Side-chain edits in a minibinder against a Spirochaetota tetratricopeptide repeat protein

The starting design was an 80-residue helical minibinder that lay with its first and third helices against a tetratricopeptide repeat protein from Spirochaetota, possibly a single domain of it. All structures and binding effects described here were predicted by computation, and none is an experimental finding.

Target sequence: MLSEKKRQVLDFYNQGIELYFNRQFKEAADFFQKALEVDPADGPSRLQYLRCVEYIKNPPSSEWDGVFVMTSK

Starting binder sequence: SKEDLEKIIEASDNAEAELWRYKKKGSATKEDLEKLANEKLKIFDDALKEMKPDDDDFEELKDYKYHFVFFAFQLINEAQ

Structure prediction before any mutation:
Amino acid sequence: MLSEKKRQVLDFYNQGIELYFNRQFKEAADFFQKALEVDPADGPSRLQYLRCVEYIKNPPSSEWDGVFVMTSK
Amino acid sequence: SKEDLEKIIEASDNAEAELWRYKKKGSATKEDLEKLANEKLKIFDDALKEMKPDDDDFEELKDYKYHFVFFAFQLINEAQ
Repeated sequence: MLSEKKRQVLDFYNQGIELYFNRQFKEAADFFQKALEVDPADGPSRLQYLRCVEYIKNPPSSEWDGVFVMTSK
Repeated sequence: SKEDLEKIIEASDNAEAELWRYKKKGSATKEDLEKLANEKLKIFDDALKEMKPDDDDFEELKDYKYHFVFFAFQLINEAQ
């Protein structure tokens, strides 16, 4: 069963994750931040936000398949 | 444990990426996506069975499960 608060988080998360897979990391980060404004304790949104920050700094290669890799090392 | 949670998060990442790539191909049916989603959902459910409900990681893993389910549901609805 989903509360209204959790549903709002999940709606923002879904918009962010699609942008993330399309490599639009800045826009994705904005949606994950919106999810965190609804619920600051949402672990998955926090994780994806941090990953967006990492990939903005160090963009993944053209071979990236959507699975997070901190670096090529 | 934190190590166990990290493994599940990694599995969740792979599952979300795999569903997205499968849907993106354009050939996956609603049934194909449901089968894959249910297979990946077992990973979360198996991990939750081994955790105590008052474990802090239990609630966090449930959040990852709900995020996966909601994302999978959206992809399935968009397929047909």

Binder helix 3 ran along the target helix bearing Lys6, Leu10, Tyr13, Asn14 and Ile17, and also met the nearby Pro44 and Leu47. Binder helix 1 covered target Phe21 and reached Arg51 and the loop from Asp65 to Val67. Each variant was built on the running best, initially the starting design, and compared with it.

1. For the Tyr64Ala variant, predicted affinity for the target fell. Binder Tyr64, in helix 3, had rested against target Pro44 and Leu47, whereas alanine kept no steady contact. A methyl group was probably too short to cover this nonpolar patch, and a new contact between binder Phe71 and target Asn14 did not compensate.

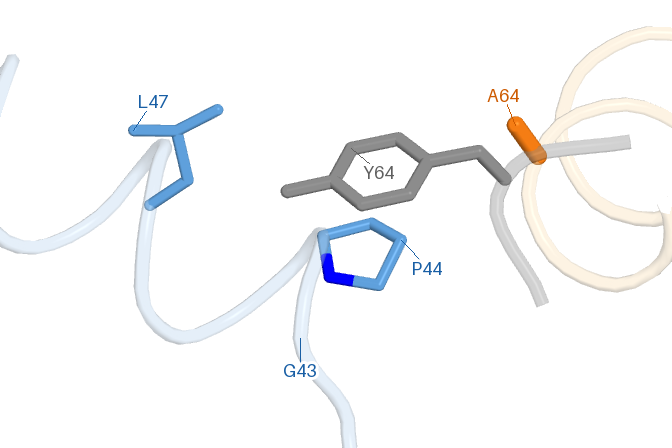
Tyr64Ala beside target Gly43, Pro44 and Leu47, with the old side chain gray, the new one orange and target residues blue. Throughout, dashed lines are the polar contacts of just the one model drawn; the description keeps to bonds found in a majority of the models.

2. Arg21Glu, Phe70Trp and Gln74Met together left the design a far weaker predicted binder, with no reliable placement on the target. Previously, Arg21 in helix 1 had formed a salt bridge with target Asp65, while in helix 3 Phe70 had touched target Leu2 and Leu10, and Gln74 had hydrogen-bonded to target Asn14 and Glu18. Glutamate could repel Asp65, tryptophan adds bulk, and methionine cannot replace an amide's hydrogen bonds, but these effects were not separated.

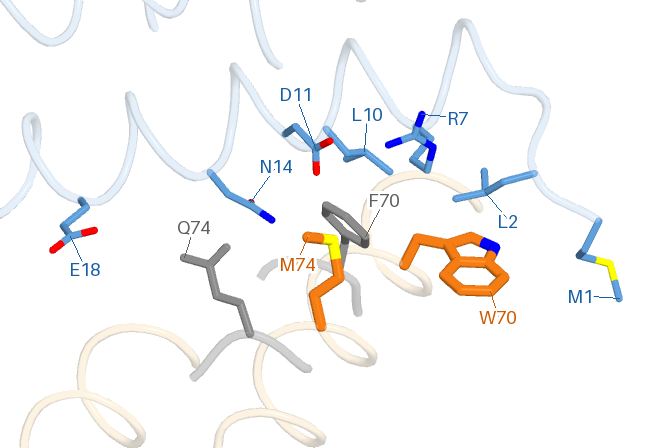
Phe70Trp and Gln74Met near target Leu2, Leu10, Asn14 and Glu18.

3. When Tyr64Phe was introduced, modelled binding held steady, and the running best was retained. Phenylalanine lay against target Pro44 and Leu47 just as tyrosine had. Together with the alanine result, this suggested that the ring did the useful work and the hydroxyl was dispensable.

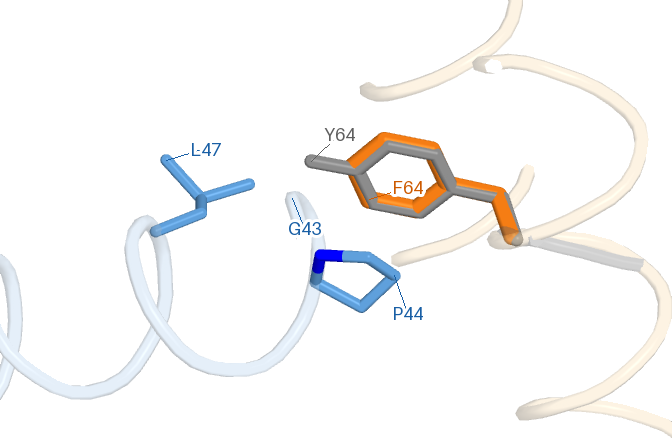
Tyr64Phe with target Gly43, Pro44 and Leu47.

4. For the Tyr66Phe variant, computed affinity stayed level, and the edit was not kept. Binder Tyr66 in helix 3 had leaned on target Lys6, while phenylalanine only grazed target Leu10. The tyrosine's contact with Lys6 therefore seemed to contribute little.

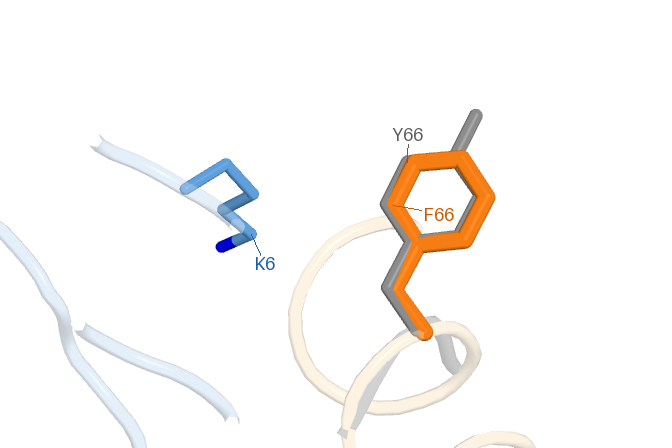
Tyr66Phe next to target Lys6.

5. Phe71Leu left the design an equally good binder in the prediction and was not adopted. The ring in helix 3 had contacted target Ile17 and Phe21, whereas leucine contacted Asn14 and Ile17. Binder Glu78 also no longer sat near the like-charged target Glu18. A smaller hydrophobic side chain that still reached Ile17 was apparently adequate.

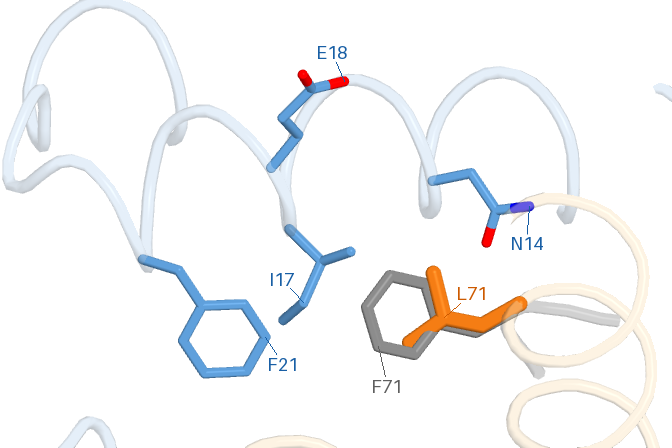
Phe71Leu among target Asn14, Ile17, Glu18 and Phe21.

6. With Lys62His, predicted binding held steady, so the starting design remained the running best. Neither side chain at this helix 3 position engaged the target consistently. Binder Tyr66 picked up a contact with target Leu2, without evident benefit.

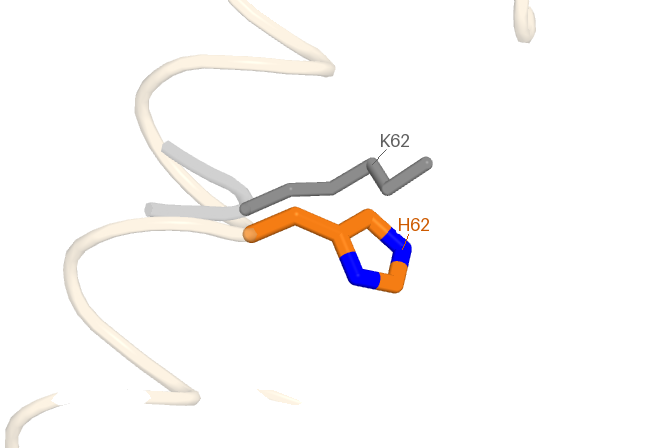
Lys62His, with no target residue close enough to be drawn.

7. For the variant combining Arg21Gln, Tyr64Arg and Phe70Tyr, predicted affinity fell. Gln21 preserved the hydrogen bond to the backbone of target Asp65 but, being neutral, lost the salt bridge. Arg64 still met target Pro44 but no longer Leu47. Tyr70 kept target Leu2 and Leu10, added Asp11 and Asn14, and hydrogen-bonded to Asp11. The losses at binder positions 21 and 64 may have outweighed these additions, although no edit was isolated.

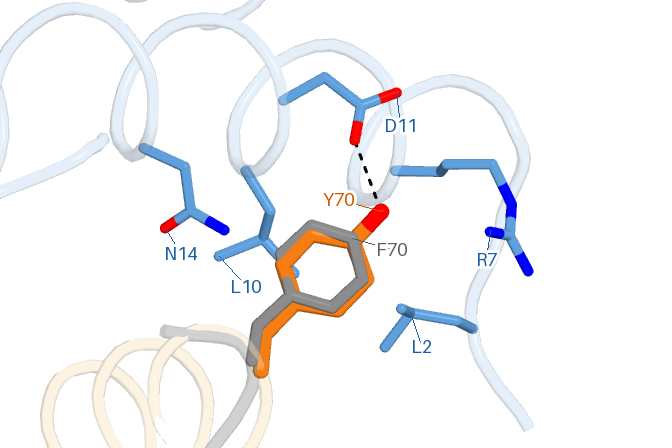
Phe70Tyr with target Leu2, Leu10, Asp11 and Asn14.

8. His67Trp left the design a far weaker binder in the model, which could no longer place it confidently on the target. Binder His67, in helix 3, had nestled among target Leu10, Tyr13 and Pro44 and hydrogen-bonded to Asp42. The larger indole probably could not fit this enclosed site while preserving that polar interaction.

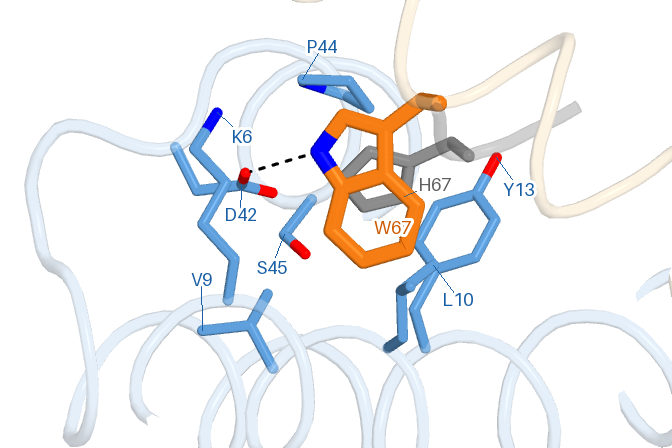
His67Trp surrounded by target Leu10, Tyr13, Asp42 and Pro44.

9. When Ile9Trp, Asp63Gln and Glu78Asn were introduced together, predicted binding declined. In helix 1, Ile9 had only brushed target Leu47 and Arg51, and tryptophan merely brushed Leu47. In helix 3, Gln63 stayed against target Pro44 but exchanged the salt bridge with Lys6 for hydrogen bonds to the backbone of Ala41 and Gly43. Asn78 made no lasting contact, and binder Asp13 gained contacts with target Arg51 and the Phe68 backbone. Removing acids from beside target Asp42 and Glu18 might have been expected to help. The lost salt bridge was one possible, unisolated cause of the decline.

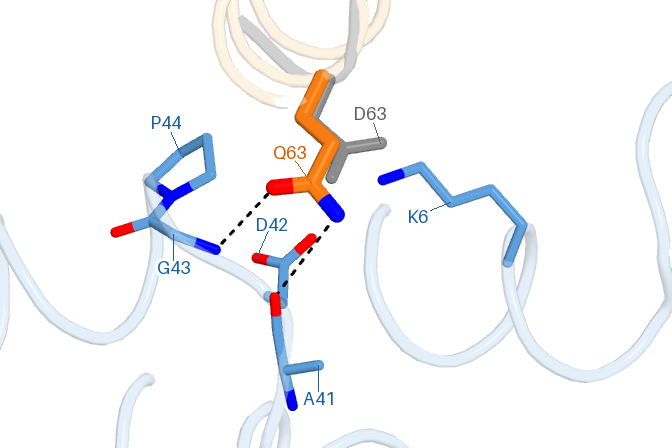
Asp63Gln near target Lys6, Ala41, Asp42, Gly43 and Pro44.

10. For the Tyr66Leu variant, predicted affinity rose, and it became the running best. Where tyrosine had touched only target Lys6, leucine fitted against Leu2, Lys6 and Leu10. Binder Phe71 also gained contact with target Asn14. A branched aliphatic side chain seemed to suit this patch of leucines and lysine methylene groups better than either aromatic ring had.

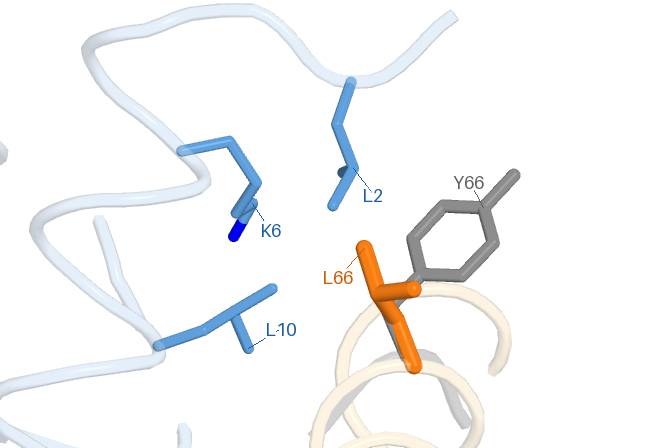
Tyr66Leu against target Leu2, Lys6 and Leu10.

11. Phe70Glu left the design a weaker predicted binder. In the running best, Phe70 lay across target Leu10, Asp11 and Asn14, with a backbone hydrogen bond to Asn14. Glutamate retained only Leu10, and contacts of binder Asp63 with target Pro44 and of binder Phe71 with target Asn14 also disappeared. A carboxylate was probably a poor substitute for a broad ring beside a leucine and an aspartate.

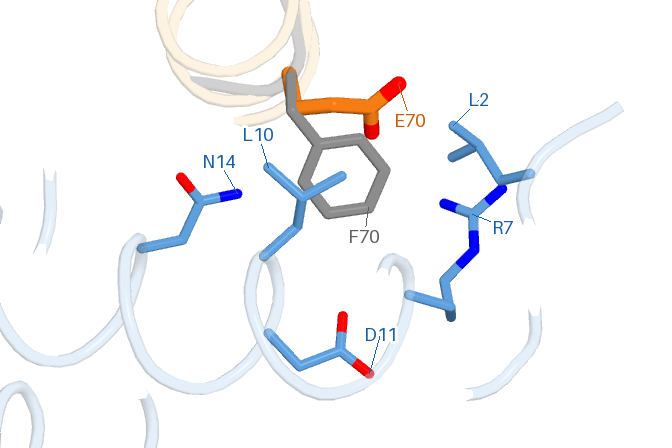
Phe70Glu with target Leu10, Asp11 and Asn14.

12. When Asp56Glu, His67Asn and Glu78Arg were introduced, modelled binding declined. Binder position 56, in a loop, had no stable target contact in either form. Asn67 remained among target Leu10, Tyr13 and Pro44 but hydrogen-bonded to Lys6 instead of Asp42. Arg78 turned the like-charge pairing with target Glu18 into a salt bridge. However, binder Leu66, Phe70 and Phe71 lost contact with target Leu10, Asp11 and Asn14, respectively, suggesting a looser fit of helix 3 that could not be assigned to one edit.

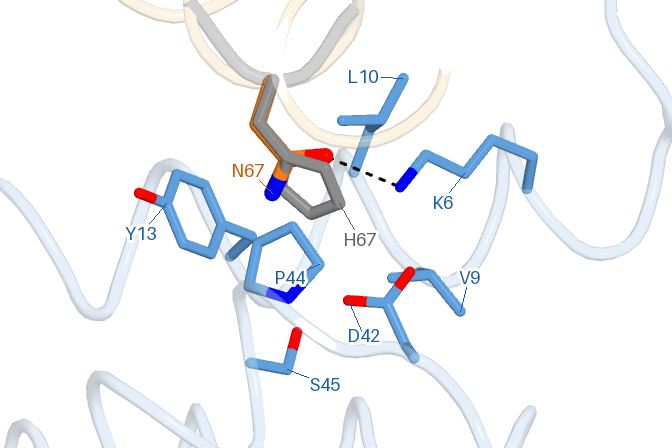
His67Asn among target Lys6, Leu10, Tyr13, Asp42 and Pro44.

13. For the variant carrying Glu16Gln, Leu66Ile and Phe71Trp, computed affinity rose, and all three edits were carried forward. Gln16 in helix 1 kept the hydrogen bond to target Tyr13 and the contact with Phe21, and now also lay against Tyr13. Trp71 covered target Asn14, Ile17 and Phe21, as phenylalanine had, and extended to Glu18. Ile66 retained target Leu10 but gave up Leu2 and Lys6, and the binder's Asn14 lost touch with target Val67. Fuller coverage by Gln16 and Trp71 could explain the gain, but individual contributions were not resolved.

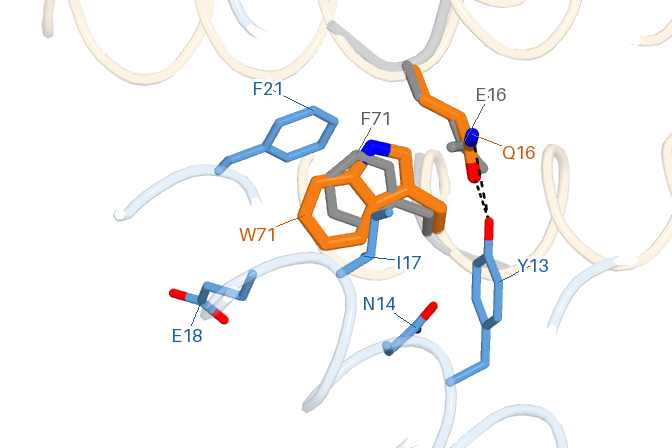
Phe71Trp and Glu16Gln with target Tyr13, Asn14, Ile17, Glu18 and Phe21.

14. Arg21Leu left the design a weaker binder in the prediction. Arginine had lain along target Asp65, pairing with its carboxylate and hydrogen-bonding to its backbone. Leucine could form neither bond and scarcely reached the residue. This single edit supported a role for the positive charge, consistent with the earlier variants containing glutamate or glutamine here.

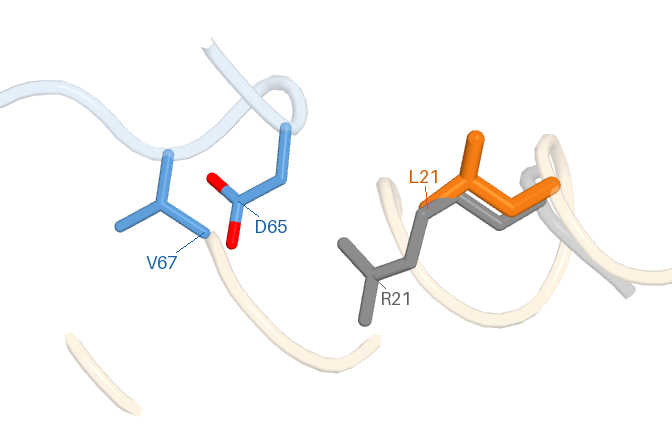
Arg21Leu beside target Asp65 and Val67.

15. When Tyr64Phe, His67Asn and Trp71Phe were introduced, predicted binding declined. Phe64 kept target Pro44 and Leu47 and added Gly43. Asn67 again traded target Asp42 for Lys6, and Phe71 held Ile17 and Phe21 but relinquished Asn14 and Glu18. Binder Ile66 gained target Leu2 and Lys6, while binder Phe70 lost Asp11. Because Tyr64Phe alone had been neutral in the starting design, the edits at positions 67 and 71 were the likelier causes.

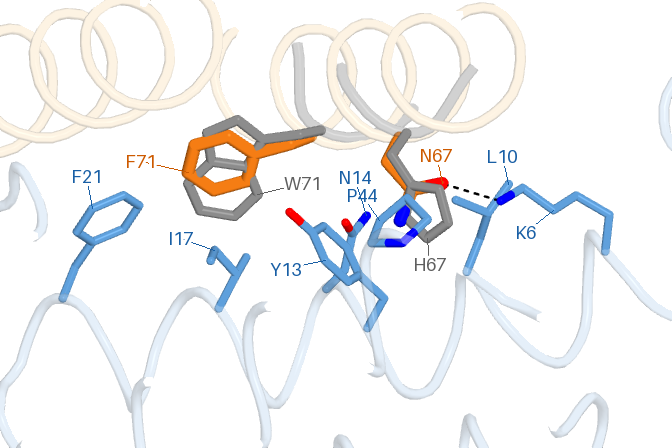
His67Asn and Trp71Phe with target Lys6, Leu10, Tyr13, Asn14, Ile17, Phe21 and Pro44.

16. For the Ile43Lys variant, predicted affinity fell. This position in binder helix 2 had no persistent target contact before or after, although binder Trp71 lost contact with target Asn14. Direct contacts did not explain the result; a charge replacing a hydrophobic side chain may have disturbed the binder's own helix packing.

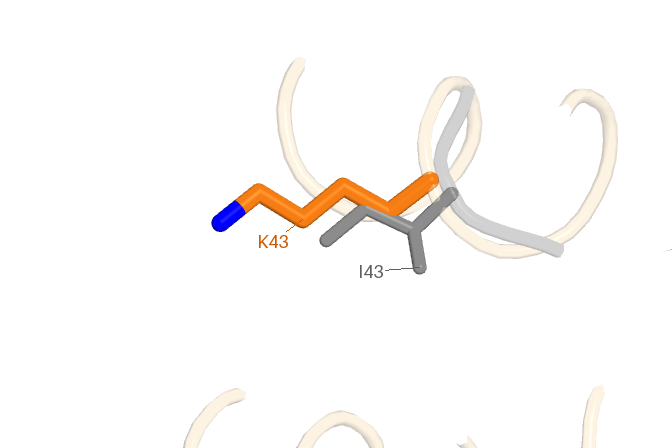
Ile43Lys, with no target residue near enough to appear.

17. Ile66Leu, His67Asn and Glu78Arg together left the design a far weaker predicted binder. Leu66 touched target Leu2 and Lys6 in place of Leu10, Asn67 again bonded to Lys6 rather than Asp42, and Arg78 paired with Glu18. Binder Phe70 lost its contact with target Asp11 and its backbone hydrogen bond to Asn14, and binder Trp71 lost Glu18. His67Asn was common to this and two earlier unfavorable variants, which cast suspicion on it, although it was never tested alone.

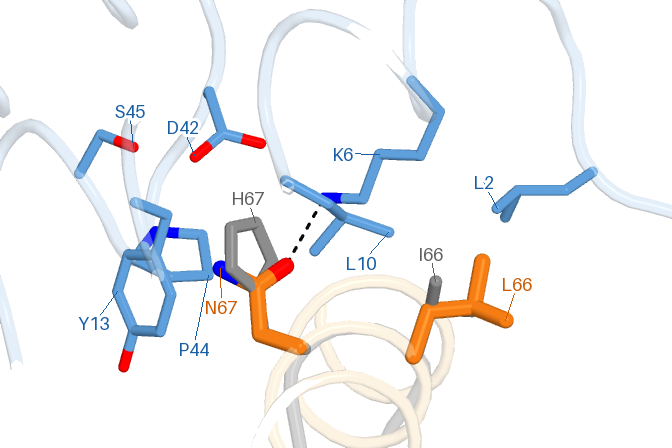
His67Asn and Ile66Leu near target Leu2, Lys6, Leu10, Tyr13, Asp42 and Pro44.

The best design overall was variant 13, which differed from the start by Glu16Gln, Tyr66Ile and Phe71Trp. It was predicted to bind far better than the starting design, with a confidently modelled interface.

Final binder sequence: SKEDLEKIIEASDNAQAELWRYKKKGSATKEDLEKLANEKLKIFDDALKEMKPDDDDFEELKDYKIHFVFWAFQLINEAQ

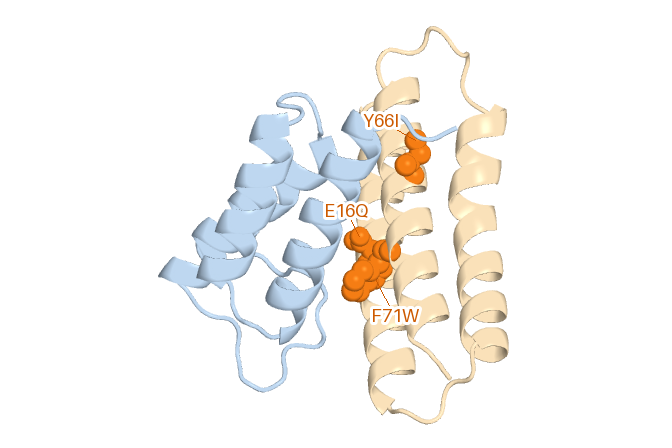
The whole final complex, with the target pale blue, the binder pale orange and side chains that differ from the start shown as orange spheres.

The predictions favored a binder that covered the target's exposed nonpolar surface while keeping specific polar partners. On binder helix 3, this meant an aromatic ring at position 64 over target Pro44 and Leu47, a branched aliphatic residue at 66 against Leu10, and histidine at 67 bonded to Asp42. It also meant a ring at 70 across target Leu10, Asp11 and Asn14, and a hydrophobic residue at 71 over Ile17. On helix 1, arginine at 21 was favored opposite target Asp65. Trp71 and Gln16, flanking target Phe21, were supported only as part of a combined change. The best design also retained binder Asp13, Trp20, Asp63 and Gln74 against target Arg51, Phe21, Lys6 and Asn14, respectively, although none was edited alone.

The predictions disfavored alanine at binder position 64, tryptophan at 67, glutamate at 70, leucine at 21 and lysine at 43, away from the interface. Asparagine at 67 appeared only in variants predicted to bind more weakly, and a new salt bridge to target Glu18 was not enough to rescue those that had it.